Client: The target is a bis(5'-nucleosyl)-tetraphosphatase (asymmetrical) from Gammaproteobacteria: MTCVFCAIAAEQLPAERIYEDEHFIVLLDIFPLRPAHVLIVSREHAPFLKDLSSAASEQLLQLAQRMAAALRAAGYGEQGINFLINDGPTSNQHVPHLHLHLIPRRSGDVMPLLWRALTRFLPLARKRIEARLATEAQQLREALRNV

My starting antibody Fv is: VH: DVQLQESGPSLVKPSQTLSLTCSVTGDFVEGRSWSWIRKFPGNRLEYMGYVYIGGSASYNPSLKSRISITRDTSKNQYYLDLNSVTTEDTATYYCANSAGVYWGQGTLVTVSA VL: DIVLTQSPATLSVTPGNSVSLSCRASQSIDDFFHWYQQKSHESPRLLIKAASERLSGIPSRFSGSGSGTDFTLSINSVETEDFGMYFCQQVLTTPRTFGGGTKLEIK

Backbone model:
Amino acid sequence: MTCVFCAIAAEQLPAERIYEDEHFIVLLDIFPLRPAHVLIVSREHAPFLKDLSSAASEQLLQLAQRMAAALRAAGYGEQGINFLINDGPTSNQHVPHLHLHLIPRRSGDVMPLLWRALTRFLPLARKRIEARLATEAQQLREALRNV
Amino acid sequence: DVQLQESGPSLVKPSQTLSLTCSVTGDFVEGRSWSWIRKFPGNRLEYMGYVYIGGSASYNPSLKSRISITRDTSKNQYYLDLNSVTTEDTATYYCANSAGVYWGQGTLVTVSA
Amino acid sequence: DIVLTQSPATLSVTPGNSVSLSCRASQSIDDFFHWYQQKSHESPRLLIKAASERLSGIPSRFSGSGSGTDFTLSINSVETEDFGMYFCQQVLTTPRTFGGGTKLEIK
Repeated sequence: MTCVFCAIAAEQLPAERIYEDEHFIVLLDIFPLRPAHVLIVSREHAPFLKDLSSAASEQLLQLAQRMAAALRAAGYGEQGINFLINDGPTSNQHVPHLHLHLIPRRSGDVMPLLWRALTRFLPLARKRIEARLATEAQQLREALRNV
Repeated sequence: DVQLQESGPSLVKPSQTLSLTCSVTGDFVEGRSWSWIRKFPGNRLEYMGYVYIGGSASYNPSLKSRISITRDTSKNQYYLDLNSVTTEDTATYYCANSAGVYWGQGTLVTVSA
Repeated sequence: DIVLTQSPATLSVTPGNSVSLSCRASQSIDDFFHWYQQKSHESPRLLIKAASERLSGIPSRFSGSGSGTDFTLSINSVETEDFGMYFCQQVLTTPRTFGGGTKLEIK
């Protein structure tokens, strides 16, 4: 009922927070497609990119660049990162609250990626994924200090 | 276990700057958002502002021209500076994490000539 | 600023009886709403987050309800350690604001 990202912004729900400022929260996707799957989430409830305030819009790509540098410094996505906004229901936007995906890619990951896309919401290997999320968040926080 | 402790002067003269320190143990100061809240005589609470994980701050608009909240990751502390104080700034000042789960003990600051 | 109005200002109760504390918001805040307890000489303690979610370690006699503009904290069978101040807080908009408080005291 309450928007999950608004609840995270209000600190009503826990999240692995890597970075935050007055416009954005950076956290890890708890149903990741790849290791270190990052979300840049707007603090304001803006369903679509067009609804984002001018101030936040001006800073989004700069933050994305900085987060991509942190990912690469931590060893994720050195050969590629997908930057993706699902903006509308036909683009698979399931939460009507702006979030930019950063998905670190690796050579040979197409078939595992398709498998994760089919299975990511099933309770498979949840303990391992949760432990990895904690490690990844720590690595990214450390990398972010130097970029 | 996260613990917070306020420190600073208990008496400040009008027109001076009130400066308080919150020492954080059991967690890294750059790992959370941290807040300052004050309680006036008469039991009124006011949320003053907070510092985000990224190091920027957000302030109550009623205080925006006078307030600064900063942190020092090497000392694991964050700070409140409130400029140009008056007797109306007499209050008990609390540091807390922004979720409101961990609070310091509070420190009474009296503004008096 | 969103104004939170708590009522009553003071509530006298005999231990063992049940009470309800009210908080009303000046505009809809959905469930972006918390309840705090503050006893004499102590710091505030978060009891209920998101209007109804009791924090770990909070006795089950405390419960919160409501959404939008009208919120209630209920205490079933008040115990002697429950006396003190209770504050509501909204966390939807900046500045976050508190209600004026309700003093729960022994009758």

How does it sit?

Consultant: Every structure and binding outcome here is a prediction, with no measured affinity behind it. I number each chain sequentially, marking binder residues HC (heavy chain) or LC (light chain); unmarked residues are the target's.

HC CDR-H2 lies along the strand and loops from R17 to E22, with HC Y52 also reaching R43. HC S33 hydrogen-bonds to E20, and HC E30 forms a salt bridge with helical R145. LC CDR-L1 covers the N-terminal region, where LC F32 rests on T2, C6, A7, A10 and Q12.

Client: What about HC Y to R at position 52, I to K at 53 and A to N at 99?

Consultant: HC Y52 lies against E20, D21, E22 and R43, HC I53 against R17 and E20, and the HC A99 backbone bonds to E11. Computed binding goes down, and no reliable pose emerges. The new positive charges may clash with R43 and R17 despite the acids nearby. The starting design remains the parent.

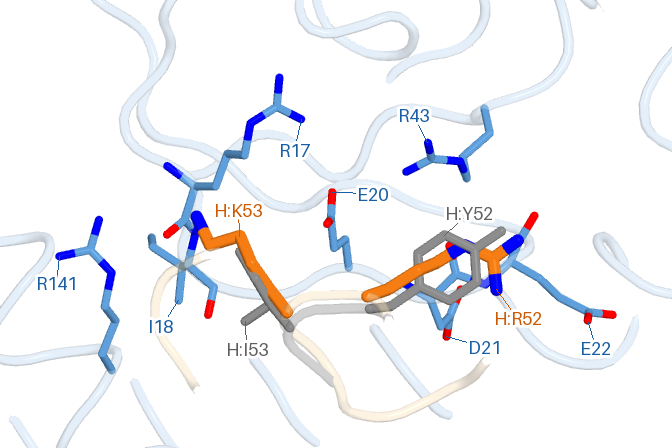
HC Y to R at 52 and I to K at 53, overlaid on the parent's pose near R17, E20 and R43, with old side chains gray, new ones orange and target residues blue. These views use one predicted model apiece and draw its polar contacts as dashes; the discussion ignores those that don't recur across predictions.

Client: And HC S to I at position 33, HC Y to G at 52 and LC F to L at 32?

Consultant: These replace the hydroxyl bonded to E20, the ring over E20 to E22, and the ring on the N-terminal patch. This design is less likely to bind, by the model. Its placement is uncertain; losing both broad aromatic surfaces and a polar contact plausibly leaves too little to hold it.

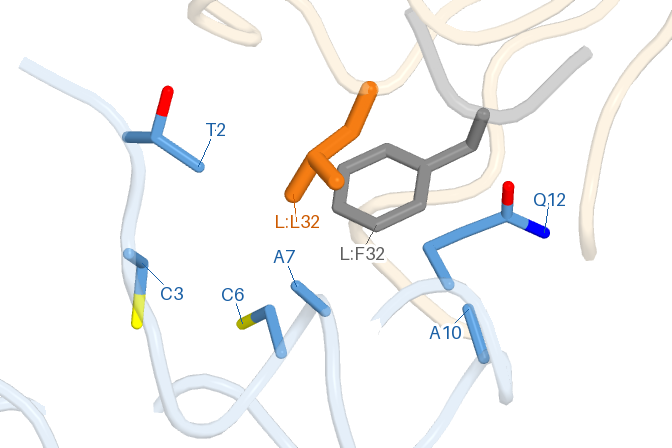
LC F to L at 32, beside T2, C6, A7, A10 and Q12.

Client: How about HC F to R at position 28 with LC D to N at 31?

Consultant: HC F28 has no stable contact, while LC D31 hydrogen-bonds to T2 and, through its backbone, Q12. Computed binding goes up, making this the parent. LC N31 keeps both bonds, HC R28 finds no steady partner, and LC R96 now sits near the like-charged R43. The contacts don't explain the gain.

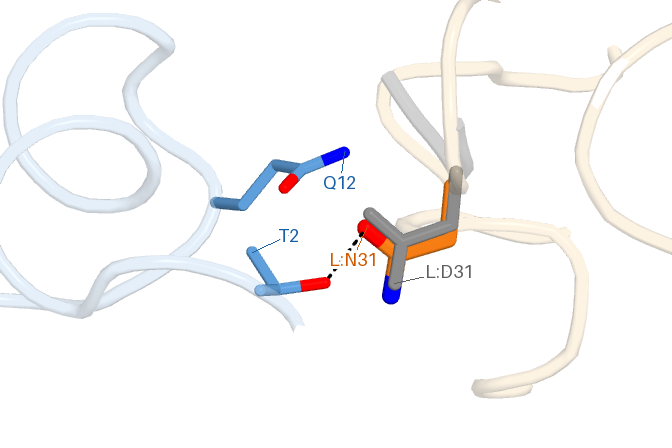
LC D to N at 31, with T2 and Q12.

Client: What happens with HC S to N at position 33 and Y to F at 52?

Consultant: HC S33 bonds to E20, and HC Y52 covers E20 to E22 and R43. By the model, the design is more likely to bind, so both mutations carry forward. HC N33 bonds to E11 as well as E20, HC F52 keeps the ring's contacts, and HC Y50 gains a hydrogen bond to R43. An amide bridging the carboxylates probably helps, while the tyrosine hydroxyl seems dispensable.

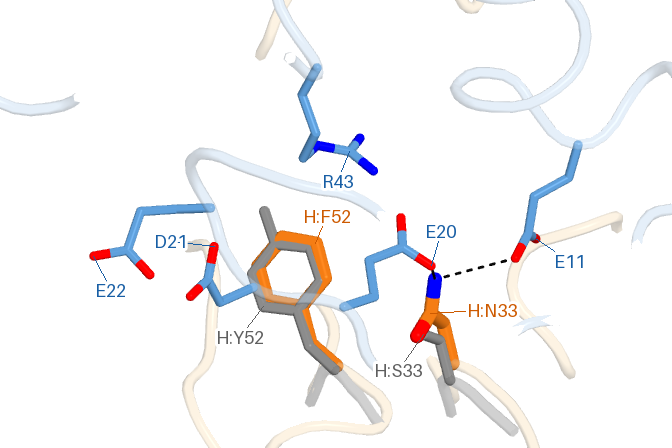
HC S to N at 33 and Y to F at 52, among E11, E20, E22 and R43.

Client: Suppose HC takes F to R at position 52 and I to M at 53?

Consultant: HC F52 occupies that same patch, and HC I53 leans on R17. Computed binding goes down. HC M53 spreads across R17 to E20, and HC R52 bonds to the D21 backbone but brings its charge close to R43. HC S56 also loses a hydrogen bond to E22. I suspect the arginine, through repulsion and loss of the ring.

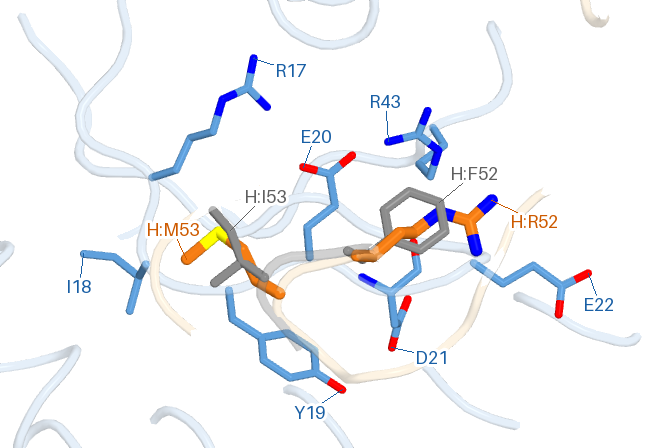
HC F to R at 52 and I to M at 53, along R17 to E22 and R43.

Client: What of HC F to L at position 52 with LC F to A at 32?

Consultant: The heavy-chain ring covers E20 to E22 and R43; the light-chain ring covers the patch around A7 and A10. The design is far less likely to bind, by the model, and has no dependable pose. Smaller side chains probably leave both surfaces underfilled.

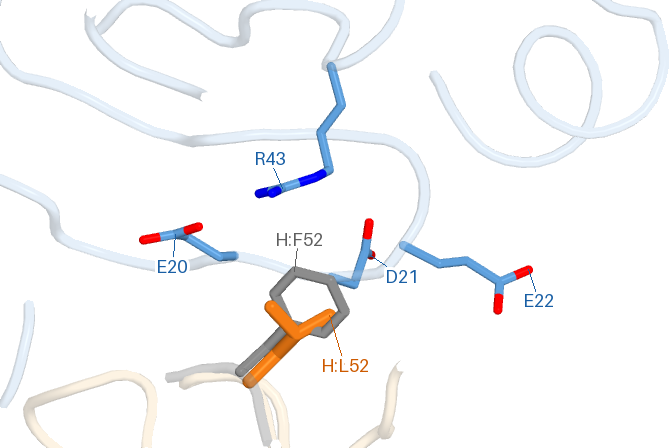
HC F to L at 52, facing E20, D21, E22 and R43.

Client: And HC F to D at position 52 with LC V to I at 91?

Consultant: HC F52 rests on the acidic stretch and R43, while LC V91 only grazes A10 and Q12. Computed binding goes down sharply. The model cannot place the antibody convincingly. Aspartate might suit R43, but it would also face E20, D21 and E22, a likely source of repulsion.

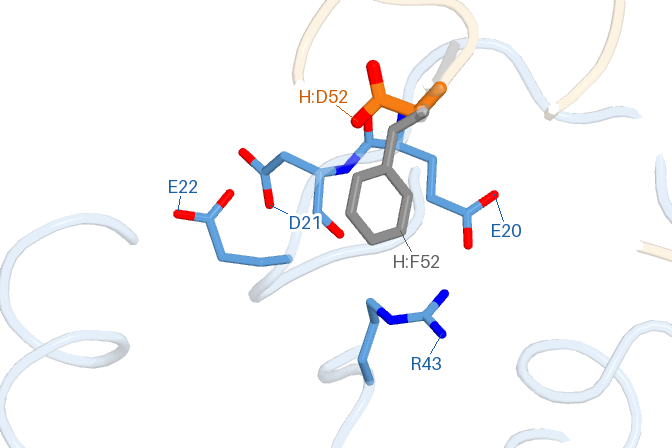
HC F to D at 52, overlaid on the parent's pose beside E20 to E22 and R43.

Client: How do HC I to M at position 53, G to S at 54 and S to T at 56 fare?

Consultant: HC I53 touches R17, HC G54 bonds backbone to backbone with E20, and HC S56 bonds to E22. Computed binding is essentially unchanged, so the parent stays. HC M53 reaches R17 through E20, and HC S54 keeps the backbone bond while adding contact with Y19 and D21. HC T56 loses the E22 bond, so gains and losses may cancel.

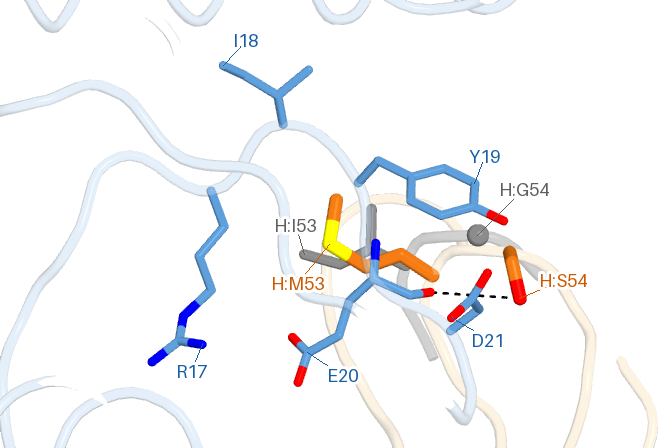
HC I to M at 53 and G to S at 54, along R17 to D21.

Client: What about HC N to D at position 33 with LC D to W at 30?

Consultant: HC N33 bridges E11 and E20; LC D30 just brushes T2. By the model, this design is much less likely to bind, with no trustworthy pose. Aspartate would replace a hydrogen-bond donor with a negative charge between glutamates, though the bulky tryptophan may also contribute.

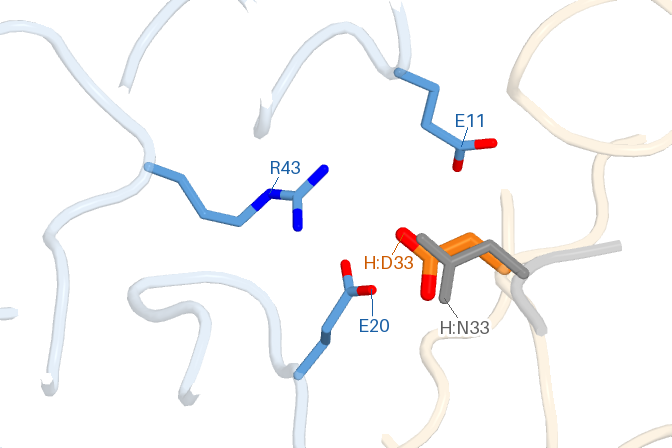
HC N to D at 33, near E11, E20 and R43.

Client: And HC F to K at position 52 with LC N to S at 31?

Consultant: HC F52 covers E20 to E22 and R43, and LC N31 bonds to T2 and Q12. Computed binding goes down steeply, leaving the pose unresolved. Lysine lacks the flat ring and would put a positive charge near R43, while serine may fall short of T2.

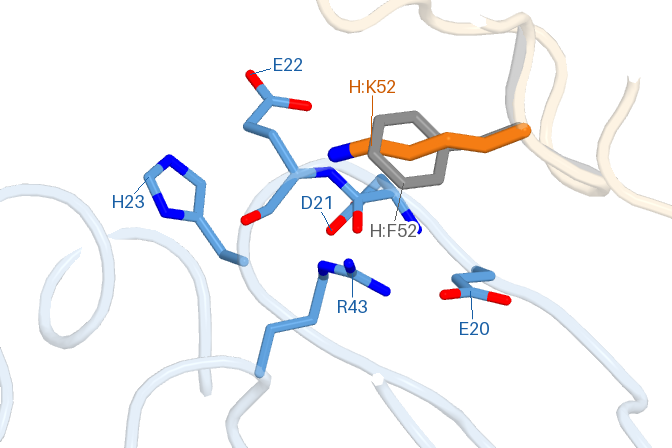
HC F to K at 52, overlaid on the parent's pose near E20 to E22 and R43.

Client: What comes of HC E to D at position 30 and G to Y at 31?

Consultant: HC E30 pairs with R145, and HC G31 has no lasting contact. Computed binding goes up, and this becomes the parent. HC D30 keeps the salt bridge, HC Y31 lies against R141, and LC D30 gains a hydrogen bond to T2. Aromatic rings pair well with arginine, which may explain the gain, although the mutations aren't separated.

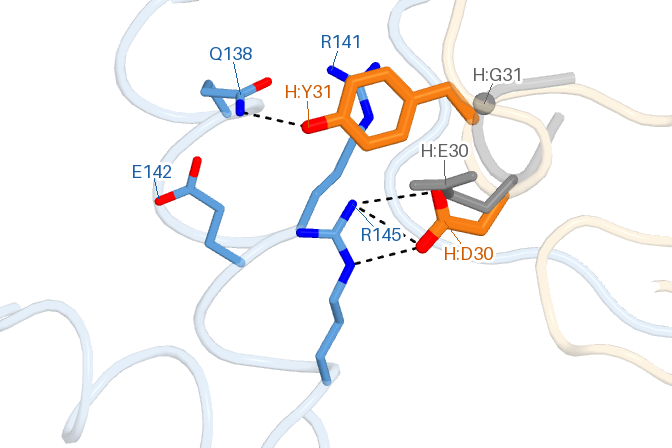
HC E to D at 30 and G to Y at 31, beside R141 and R145.

Client: How about HC R to Y at position 28 with Y to M at 31?

Consultant: HC R28 now sits near the like-charged R145, and HC Y31 rests on R141. The design is less likely to bind, by the model. HC Y28 makes no steady contact, HC M31 still touches R141, and LC D30 loses its T2 bond. Removing the apparent repulsion isn't enough, perhaps because methionine suits R141 less than a ring does.

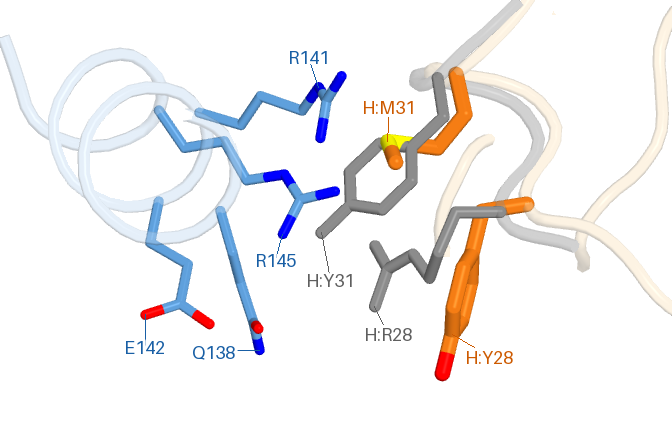
HC R to Y at 28 and Y to M at 31, with R141 and R145.

Client: Suppose HC takes D to N at position 30 and S to I at 56?

Consultant: HC D30 holds the R145 salt bridge, and HC S56 bonds to E22. Computed binding goes down a long way. Both replacements merely skim those partners, and the LC D30 bond to T2 disappears. Since the design with HC T56 tolerates losing the E22 bond, the missing salt bridge is the likelier cause.

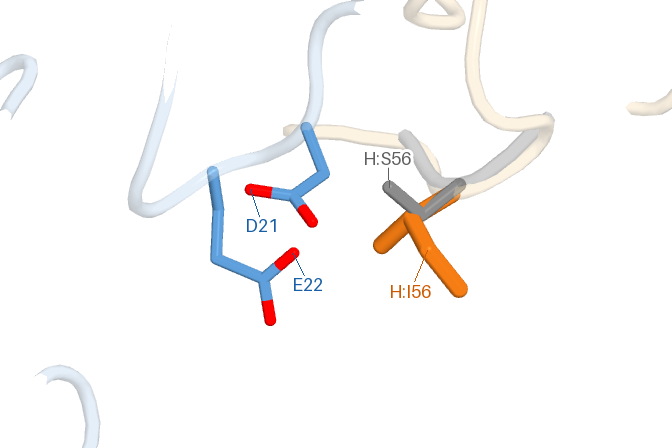
HC S to I at 56, next to D21 and E22.

Client: What about HC I to K at position 53, HC G to L at 54 and LC R to H at 96?

Consultant: HC I53 contacts R17, Y19 and E20, HC G54 makes the backbone bond to E20, and LC R96 lightly touches A9 to E11. The model finds this design far less likely to bind and offers no firm pose. Lysine may repel R17, and leucine may crowd a spot where glycine and serine fit.

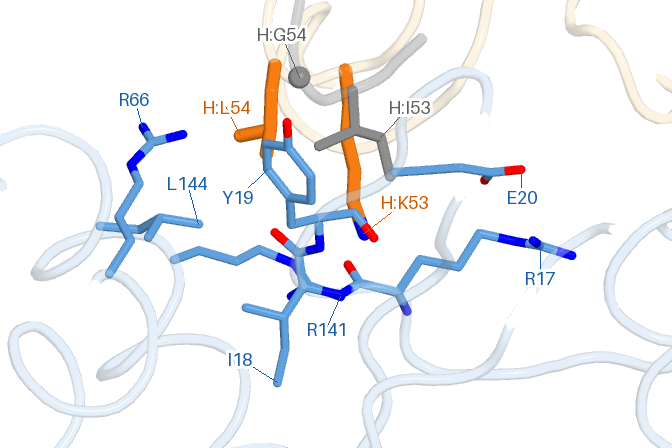
HC I to K at 53 and G to L at 54, overlaid on the parent's pose along R17 to E20.

Client: And HC N to I at position 33, F to L at 52 and G to S at 54?

Consultant: These are the bridge between E11 and E20, the ring over E20 to E22 and R43, and the backbone link to E20. Computed binding goes down heavily. HC I33 touches E20 without hydrogen bonding, HC L52 reaches only D21, and the bonds from HC Y50 to R43 and LC D30 to T2 vanish. HC S54 keeps the backbone link, so the other mutations probably account for the drop.

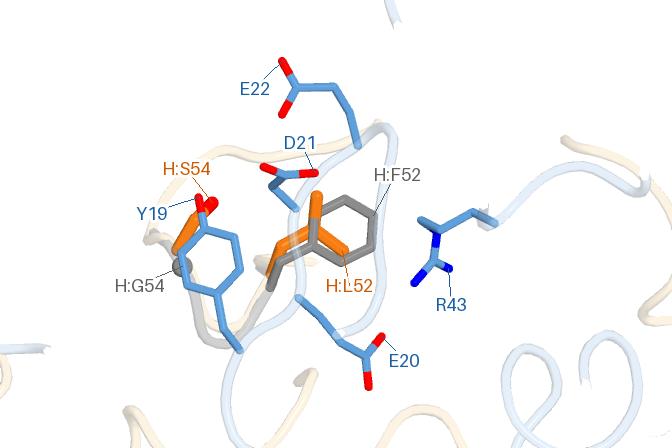
HC F to L at 52 and G to S at 54, across Y19 to E22 and R43.

Client: What happens with HC I to M at position 53, HC S to Y at 98 and LC F to L at 33?

Consultant: HC I53 touches R17, Y19 and E20, HC S98 bonds to E11, and LC F33 barely reaches Q12. By the model, the design is more likely to bind, and it replaces the parent. HC M53 adds I18, HC Y98 lies on A10 and E11, and LC L33 stays marginal. LC V91 settles against Q12 and LC R96 bonds to the A10 backbone, while HC A99 lets go of E11 and LC N31 loses its Q12 bond. Broader packing seems to outweigh the lost bonds, though no single mutation can take the credit.

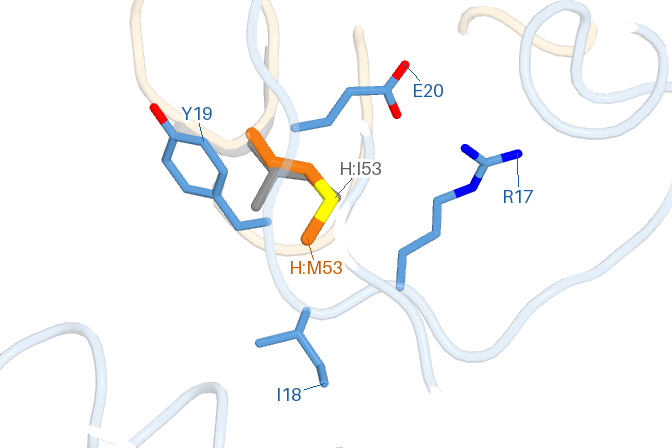
HC I to M at 53, against R17, I18, Y19 and E20.

Client: Which design is best overall?

Consultant: That one, with a confidently predicted interface and computed binding far above the start: VH: DVQLQESGPSLVKPSQTLSLTCSVTGDRVDYRNWSWIRKFPGNRLEYMGYVFMGGSASYNPSLKSRISITRDTSKNQYYLDLNSVTTEDTATYYCANYAGVYWGQGTLVTVSA VL: DIVLTQSPATLSVTPGNSVSLSCRASQSIDNFLHWYQQKSHESPRLLIKAASERLSGIPSRFSGSGSGTDFTLSINSVETEDFGMYFCQQVLTTPRTFGGGTKLEIK

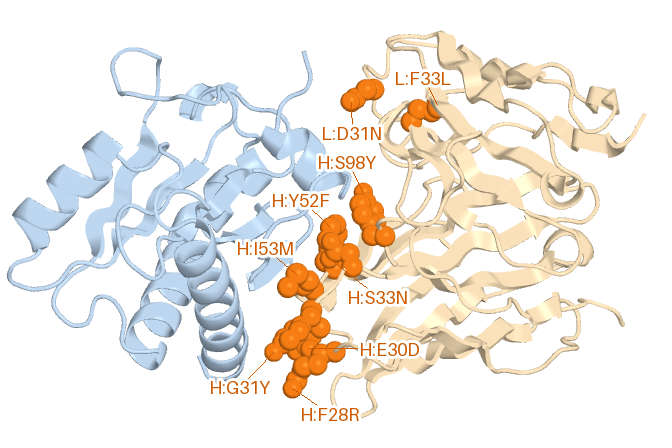
The final complex, with the target pale blue, the binder pale orange and side chains that differ from the start as orange spheres.

Client: So what does this target want?

Consultant: The predictions favor aromatic rings at HC 52, over E20 to E22 and R43, and at LC 32, over the N-terminal patch. They favor a neutral hydrogen-bond donor at HC 33, ideally asparagine bridging E11 and E20, and an acid at HC 30 for R145. Tyrosines at HC 31 and HC 98 suit R141 and the A10 and E11 surface. HC 53 takes a hydrophobic side chain such as methionine, HC 54 stays small for the backbone bond to E20, and polar LC 30 and LC 31 engage T2.

Because the mutations come in groups, these preferences are inferences. They argue against shrinking the rings, neutralizing HC 30, adding bulk at HC 54, or placing charge at HC 33, 52 or 53, where the target's acids and arginines lie close together.